Substitutions in a minibinder against a GAF domain-containing protein

The starting design is a helical minibinder of 85 residues that rests three of its helices against a GAF domain-containing protein from a Campylobacterota bacterium.

Target sequence: MTENIKIKKELAKEEFTRISHKFQKSIEKQTDSRYLSKSFQEFTKQVTPAEKVQLLLVSEPNKILKTTTLEENIMINISSSKSMLAKCYQTKKALFSNDVELESDYNQDIDNFLSCPLKNLLLLPLLNRDDEIEGIVWAGISQKDWNQYTQCDIEYMMQVCILDEKITIEEEEHQEKPKQKKPKQKSTPNAIGRLKSWLLN

Starting design: SGYEEAVERMRLMLDLDEVIPQRTKAQVREALRDVPRSAAELKQTILRFLDRYPNFSEEVGQHLSRLFRALVYQYQMYDDWLARQ

Structure prediction before any mutation:
């Protein structure tokens, strides 16, 4: 039996807006990294042609990303070599390739940490209220799929990858540590103050 | 254009927002009536808006901040795309 090739059609902006609004409500005030990871995986597959999706969380700033929903999570070192993941991290900009083997920054050992068939790759930074990267959405399409990413996928996905100020992604603690209270800190600026500072810089 | 598409997407999200008062939504729409033609122009438009309307509650400010940050990011992506043409 021959399988038909199916190309996933781009969503209308009104349909995307309704879906993304429901998604944002579903993750509002969530801190559980596994729930957030599964929610992003499902949403990304719903609104893009992605086949495989991983939310990679920052485990060690500038150096280590970690998967969140595998039976054995994978640590990915982005500091040792050039890669698409490192580029997304450093630039804080979404990027994609519809043929990763033609991409000069593609590094199979880093960017294909699942060791799966991979032709198309979309990478989206999750940016918190301080414009700091919390993680990267990794979205792959296999070599046997004719679907492609477009700039529209970036435009849509980045509406939810600019995180609500109420969302905090916390890593699961691995070992017990002595509790230590932080010193009292000066008041942080309010949301509008932070926005103004960000716009000026 | 990509800028017009970005502003329209933001307007749709603004309309769905449950926290931002209707008066504030109207003020945002008026500030963006003439679609800015670069990320730099957009940032200045947002700064002028925030200077003109300085007294939002923290909750409204959080919602506005997310919408404006998302719009600026989309503008920056389109600026980068145009620079490569």
């Amino acid at each position: 039996m021959t399988e038909n090739i199916k190309i996933k059609k781009e969503l209308a902006k009104e349909e995307f807006t309704r879906i993304s609004h429901k998604f944002q409500k579903s993750i509002e005030k969530q801190t559980d990294s596994r729930y957030l990871s599964k929610s992003f995986q499902e949403f990304t597959k719903q609104v893009t042609p992605a086949e495989k999706v991983q939310l990679l969380l920052v485990s060690e700033p500038n150096k280590i990303l970690k998967t969140t929903t595998l039976e054995e999570n994978i640590m990915i070192n982005i500091s040792s070599s050039k890669s698409m993941l490192a580029k997304c991290y450093q630039t804080k900009k979404a990027l994609f390739s519809n043929d990763v083997e033609l991409e000069s920054d593609y590094n199979q050992d880093i960017d294909n940490f699942l060791s799966c068939p991979l032709k198309n790759l979309l990478l989206l930074p999750l940016l918190n209220r301080d414009d700091e990267i919390e993680g990267i959405v990794w979205a792959g399409i296999s070599q046997k799929d004719w679907n492609q990413y477009t700039q529209c996928d970036i435009e849509y996905m980045m509406q939810v990858c600019i995180l609500d100020e109420k969302i905090t992604i916390e890593e699961e603690e691995h070992q017990e540590k002595p509790k230590q209270k932080k010193p009292k800190q000066k008041s942080t600026p309010n949301a509008i103050g932070r926005l103004k500072s960000w716009l000026l810089n | 254009s990509g800028y017009e598409e970005a502003v329209e997407r933001m307007r749709l999200m603004l309309d769905l927002d449950e926290v931002i008062p209707q008066r504030t939504k109207a003020q945002v729409r008026e500030a963006l009536r003439d679609v800015p033609r670069s990320a730099a122009e957009l940032k200045q438009t947002i700064l002028r808006f925030l200077d003109r309307y300085p007294n939002f509650s923290e909750e409204v400010g959080q919602h506005l901040s997310r919408l404006f940050r998302a719009l600026v990011y989309q503008y920056q992506m389109y600026d980068d795309w145009l620079a490569r043409q």

Binder helix 1 lies along the target helix bearing Lys13, Thr17 and His21, while helix 3 meets a hydrophobic stretch from target Ile192 to Leu200. Helix 4 runs through the middle of the site, past target Ile162, Glu165 and Trp198. Every structure and outcome here is computed, with a predicted interface score rather than an experiment deciding each comparison. Each design is compared with the parent sequence, meaning the best one so far.

The first design carries R69K. Binder Arg69, on helix 4, hydrogen bonds to the backbone of target Asn128 and Leu163 and packs against Ile162 and Trp198. The design scores below the parent sequence. Lysine keeps the packing and adds target Leu195, but its only backbone bond is to Arg129. Its single amino group probably cannot span two backbone sites as arginine's broad guanidinium group does.

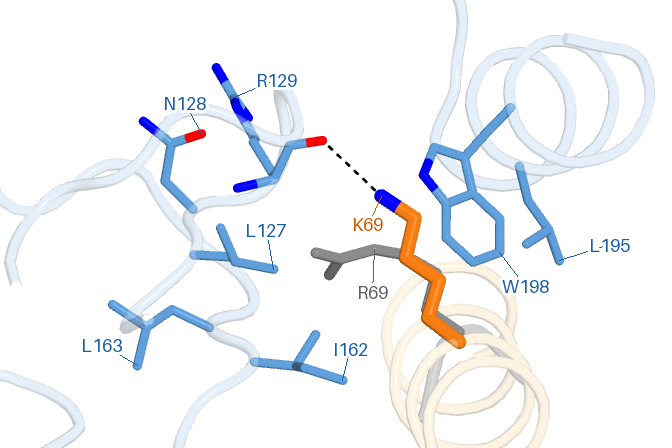
R69K, with the old side chain in gray, the new one in orange and target residues including Asn128, Arg129 and Leu163 in blue. Each close-up shows one of several predicted models, with close polar atoms joined by dashes; some don't hold up in repeat predictions, and the text doesn't count them.

R9K+L50T alters two helices. Binder Arg9 forms a salt bridge with target Glu155 and lies against Tyr156 and Gln159, while binder Leu50 touches target Ile192, Leu195 and Lys196. Together the substitutions score below the parent. Lys9 retains the salt bridge but trades its packing for target Lys13, and the shorter Thr50 misses Leu195. Lost packing at either position could be responsible.

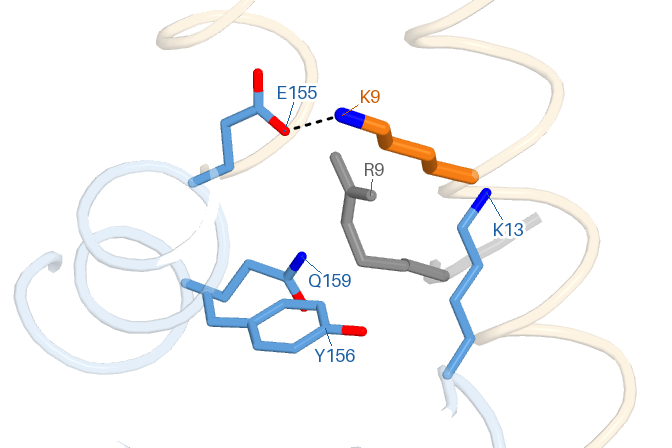
R9K near target Lys13, Glu155, Tyr156 and Gln159.

R9Q+L12R replaces the same arginine along with binder Leu12, which rests on target Lys13, Glu14 and Thr17. This design scores above the parent sequence and takes its place. Gln9 gives up the salt bridge but hydrogen bonds to target Thr17 and Gln159, and Arg12 pairs with Glu14. Both seem suited to this polar surface, though their contributions cannot be separated.

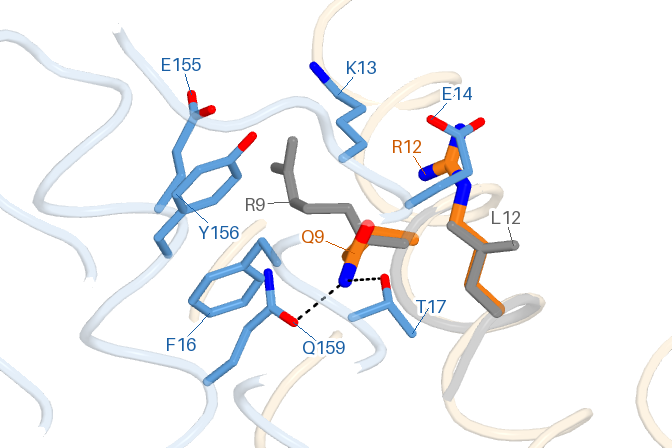
R9Q+L12R among target Lys13, Glu14, Thr17, Glu155 and Gln159.

In Q62R+R69L, the substitutions remove binder Gln62, which touches target Glu165 and Ala191, and Arg69 with its two backbone bonds. The result scores far below the parent. Arg62 finds target Glu28 but also comes close to the like-charged Lys29. Leu69 packs on target Ile162, Leu195 and Trp198, yet its side chain cannot hydrogen bond. Either substitution may account for the drop.

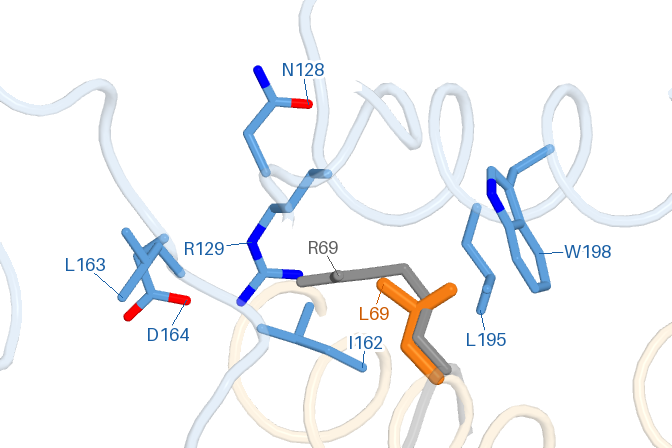
R69L beside target Asn128, Ile162, Leu163, Leu195 and Trp198.

L16A shortens a helix 1 leucine that covers target Thr17 and His21. It scores below the parent sequence. Ala16 makes a backbone hydrogen bond with His21 but loses the packing, so a methyl group is probably too small to fill this spot.

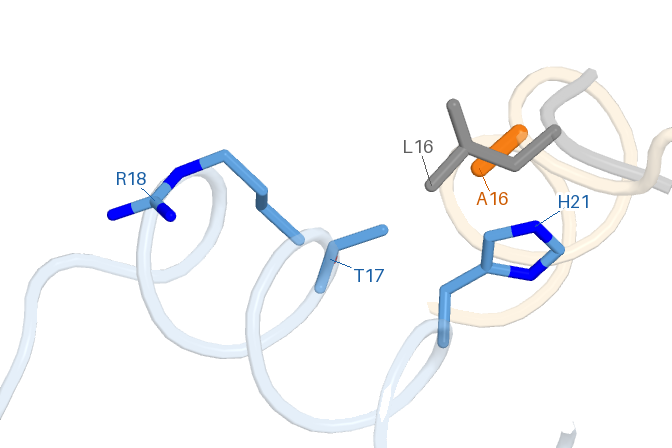
L16A opposite target Thr17, Arg18 and His21.

E58H+R69Y pairs another replacement of Arg69 with one of binder Glu58, which touches target Asn190 and hydrogen bonds to the backbone of Ala191. The design scores far below the parent. The prediction cannot place the binder with confidence, so there are no reliable contacts to explain the result.

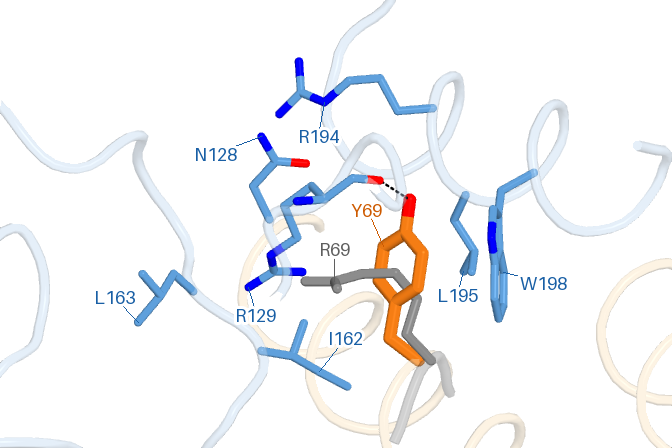
R69Y with target Asn128, Ile162, Leu163 and Trp198.

Q9R+Y73M restores arginine in place of binder Gln9, the partner of target Thr17 and Gln159. It also replaces binder Tyr73, which hydrogen bonds to the backbone of target Ala94 and packs against Leu127, Met158 and Ile162. This pair scores far below the parent. The binder shifts, leaving Arg9 without a consistent partner and Met73 against target Trp198. Losing the tyrosine may unseat helix 4, but this design cannot isolate that effect.

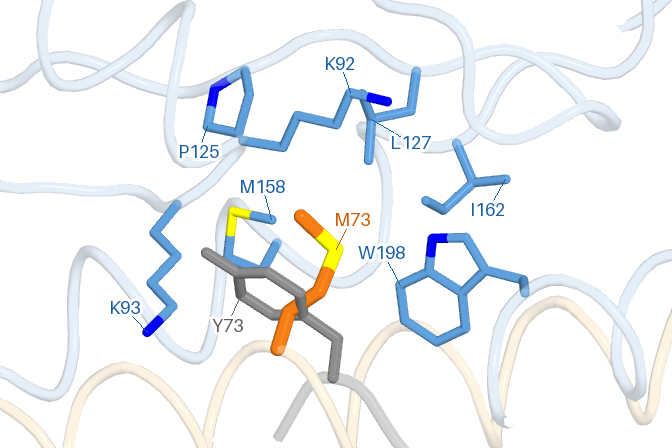
Y73M amid target Leu127, Met158, Ile162 and Trp198.

S65A removes a hydroxyl from helix 4, where binder Ser65 hydrogen bonds to target Glu165 and touches Leu195. The design scores below the parent sequence. Alanine packs against target Ala191 and Leu195, which apparently does not repay the lost hydrogen bond.

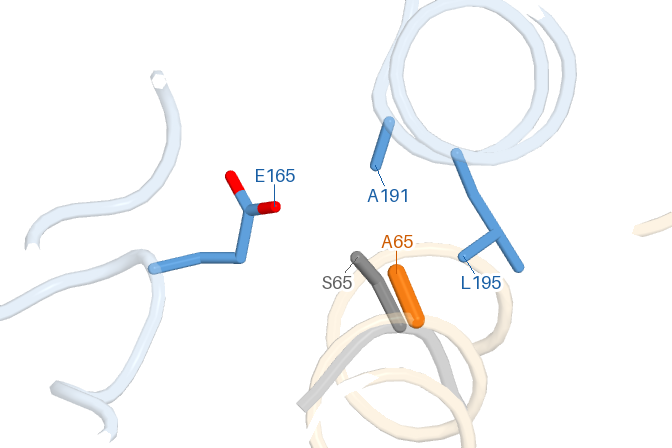
S65A near target Glu165, Ala191 and Leu195.

Next comes R66T. Binder Arg66 reaches the backbone of target Gln159 with a hydrogen bond and lies along Leu163 and Asp164. With threonine, the design scores far below the parent. The new side chain only grazes target Asp164 and Glu165, and is probably too short to reach the backbone site.

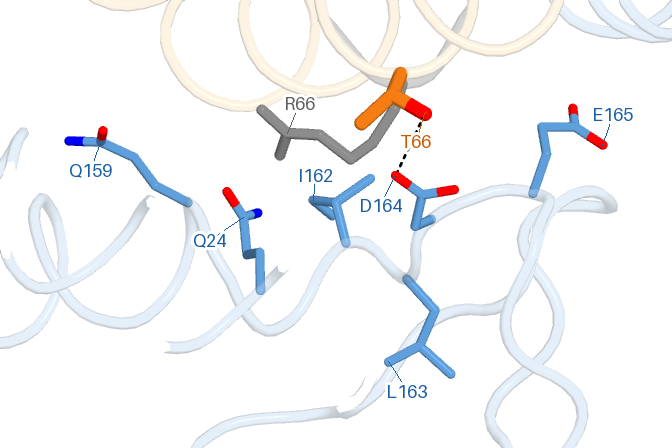
R66T facing target Gln159, Leu163, Asp164 and Glu165.

Q9L puts a hydrophobic side chain where binder Gln9 hydrogen bonds to target Thr17 and Gln159. It scores above the parent and is carried forward alongside Arg12. Leucine settles among target Lys13, Phe16, Tyr156 and Gln159. The two aromatic rings suggest a partly nonpolar pocket, where burying a leucine is worth more than the glutamine's hydrogen bonds.

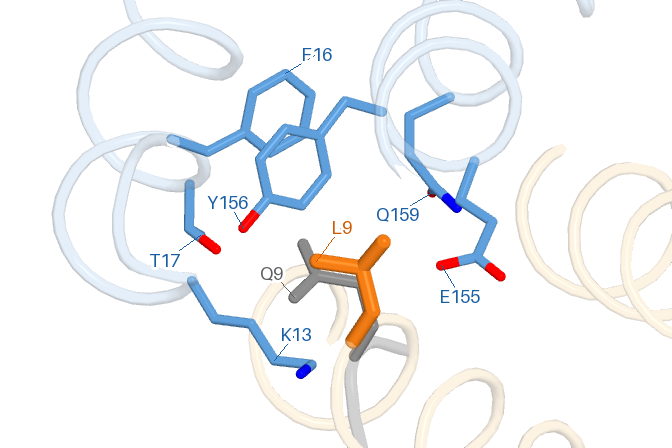
Q9L among target Lys13, Phe16, Tyr156 and Gln159.

S65A is now made in this parent sequence, where binder Ser65 touches target Leu195 but has no hydrogen bond to Glu165. This time it scores above the parent, and Ala65 is kept. Alanine again packs on target Ala191 and Leu195. With no bond to forfeit, exchanging an unpaired hydroxyl for a small, helix-favoring side chain is plausibly a net gain. The same substitution can thus change in value with its background.

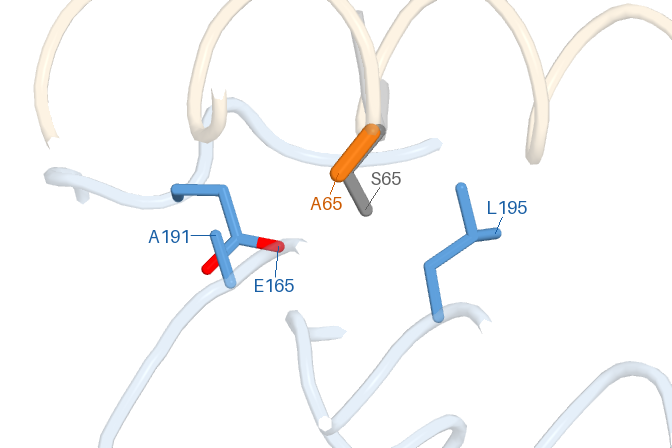
S65A in the Leu9 background, near target Glu165, Ala191 and Leu195.

R69K also returns, with binder Arg69 still bonded to the backbone of target Asn128 and Leu163. The updated parent scores above this variant. Lysine once more bonds to target Arg129 instead, and here it also loses Ile162, which suggests that positive charge alone is not enough.

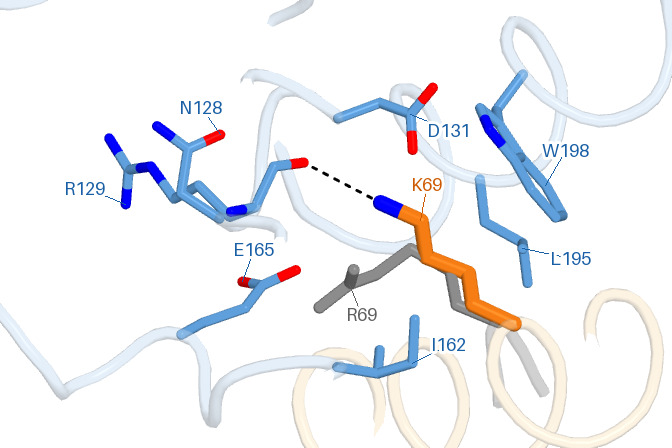
R69K beside target Asn128, Arg129, Ile162, Leu195 and Trp198.

Y73M on its own replaces the binder tyrosine that bonds to the backbone of target Ala94 and touches Lys93, Leu127, Met158 and Ile162. It scores far below the parent sequence. Methionine keeps the three hydrophobic partners but loses Lys93 and Ala94, and several contacts elsewhere disappear. The rigid ring and its hydroxyl probably help hold the binder in register.

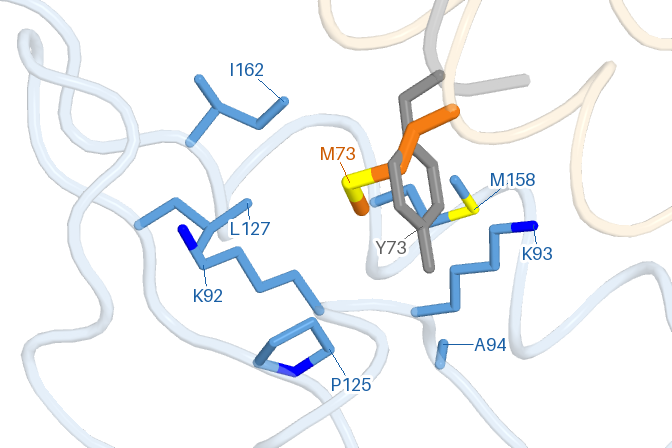
Y73M with target Lys93, Ala94, Leu127, Met158 and Ile162.

R69E reverses the charge of the binder residue that links target Asn128 and Leu163. The score falls far below the parent's. The binder adopts a different pose, with Glu69 touching only target Leu195 and Trp198. A carboxylate cannot donate hydrogen bonds to backbone carbonyls, which likely explains why it leaves the site.

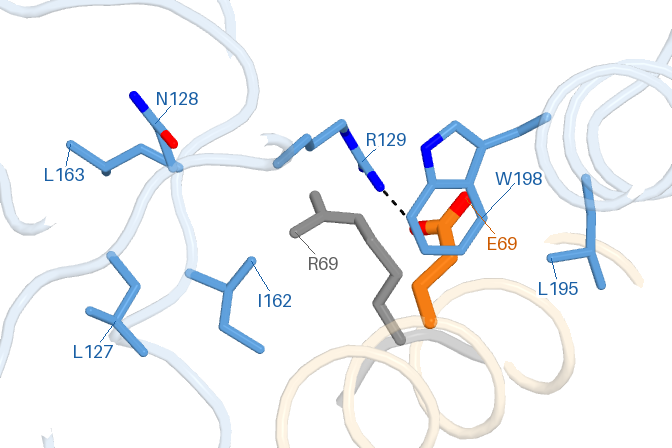
R69E near target Asn128, Leu163, Leu195 and Trp198.

L16K brings a charge to the binder position covering target Thr17 and His21. This design scores far below the parent sequence. Lysine holds on to Thr17 alone and gains no salt bridge. An unpaired positive charge near target Arg18 may add to the cost of the lost packing.

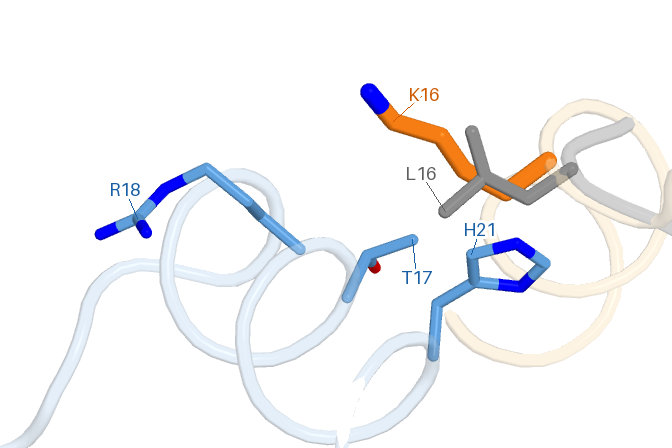
L16K opposite target Thr17, Arg18 and His21.

R66Y places an aromatic ring where binder Arg66 now bonds to the backbone of target Gln159 and Ile162 and touches Asp164. It scores far below the parent. Tyr66 finds no lasting contact, and helix 1 loses some of its packing. Like threonine, tyrosine appears unable to reproduce arginine's flexible reach and hydrogen bonding.

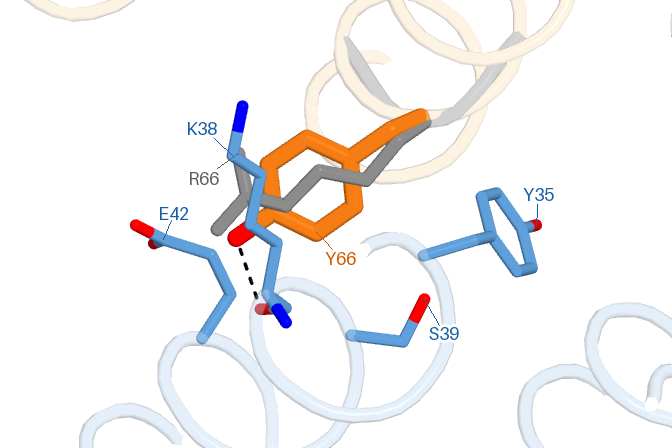
R66Y, with the old binder laid onto the new pose, and target Tyr35, Lys38, Ser39 and Glu42.

L16H is another replacement for the binder leucine on target Thr17 and His21. The design scores about level with the parent sequence, which is retained. Histidine keeps Thr17 and gives up His21, but packs against target Glu14 and hydrogen bonds to it. That new partner, which neither alanine nor lysine gains, may offset the loss.

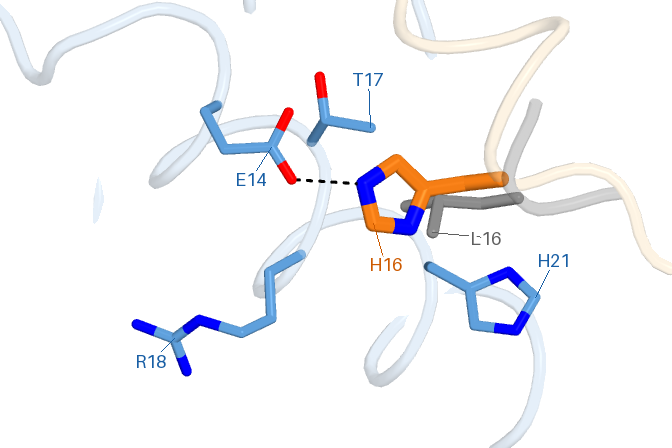
L16H among target Glu14, Thr17, Arg18 and His21.

Q62E+Q74S changes two glutamines on helix 4. Binder Gln62 touches target Glu165, Lys166 and Ala191, while binder Gln74 packs against target Glu155 and bonds to its backbone. The combination scores far below the parent. Glu62 keeps only Ala191, and Ser74 touches Gln159 instead of Glu155. Repulsion from Glu165 and the lost backbone bond are both plausible causes.

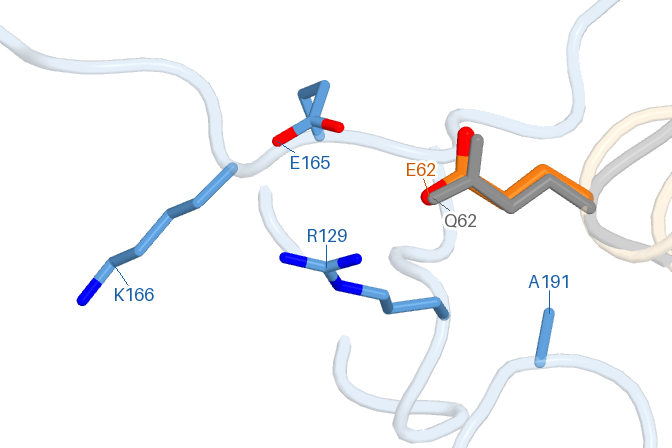
Q62E near target Glu165, Lys166 and Ala191.

The best design overall carries R9L+L12R+S65A relative to the start. It scores far above the starting design, and its interface is predicted with confidence.

Final design: SGYEEAVELMRRMLDLDEVIPQRTKAQVREALRDVPRSAAELKQTILRFLDRYPNFSEEVGQHLARLFRALVYQYQMYDDWLARQ

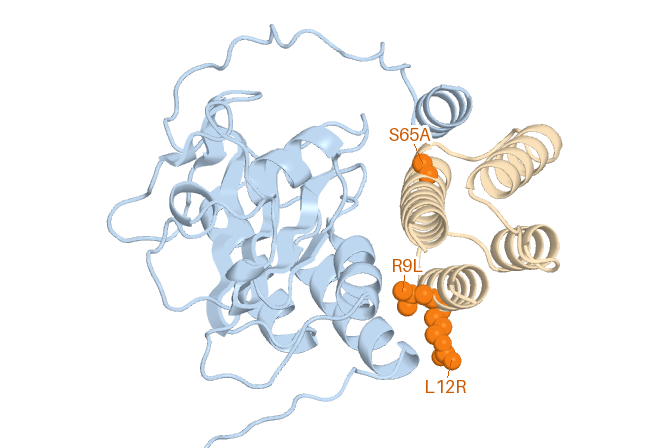
The final complex, with the target in pale blue, the binder in pale orange and the side chains that differ from the start as orange spheres.

Against this target, the predictions favor a binder whose helix 4 hydrogen bonds to the target's backbone. Binder Arg66 reaches target Gln159 and Ile162, Arg69 links Asn128 and Leu163, and Tyr73 combines hydrophobic packing with a bond to Ala94. Every replacement tried at these three positions scores lower, even lysine for Arg69. Alanine suits binder position 65 when serine has no hydrogen bond to make.

On helix 1, the predictions favor leucine at position 9, against target Phe16 and Tyr156, and leucine or histidine at position 16. Arg12 sits beside target Glu14, although its benefit is never isolated. Binder Leu47 and Leu50 cover the hydrophobic stretch around target Leu195 and Leu199, but their individual importance is untested, as is that of Glu58, Gln62 and Gln74. The substitutions to avoid are alanine or lysine at position 16, a charge reversal at position 69, and those that keep hydrophobic contact while giving up the backbone hydrogen bonds of helix 4.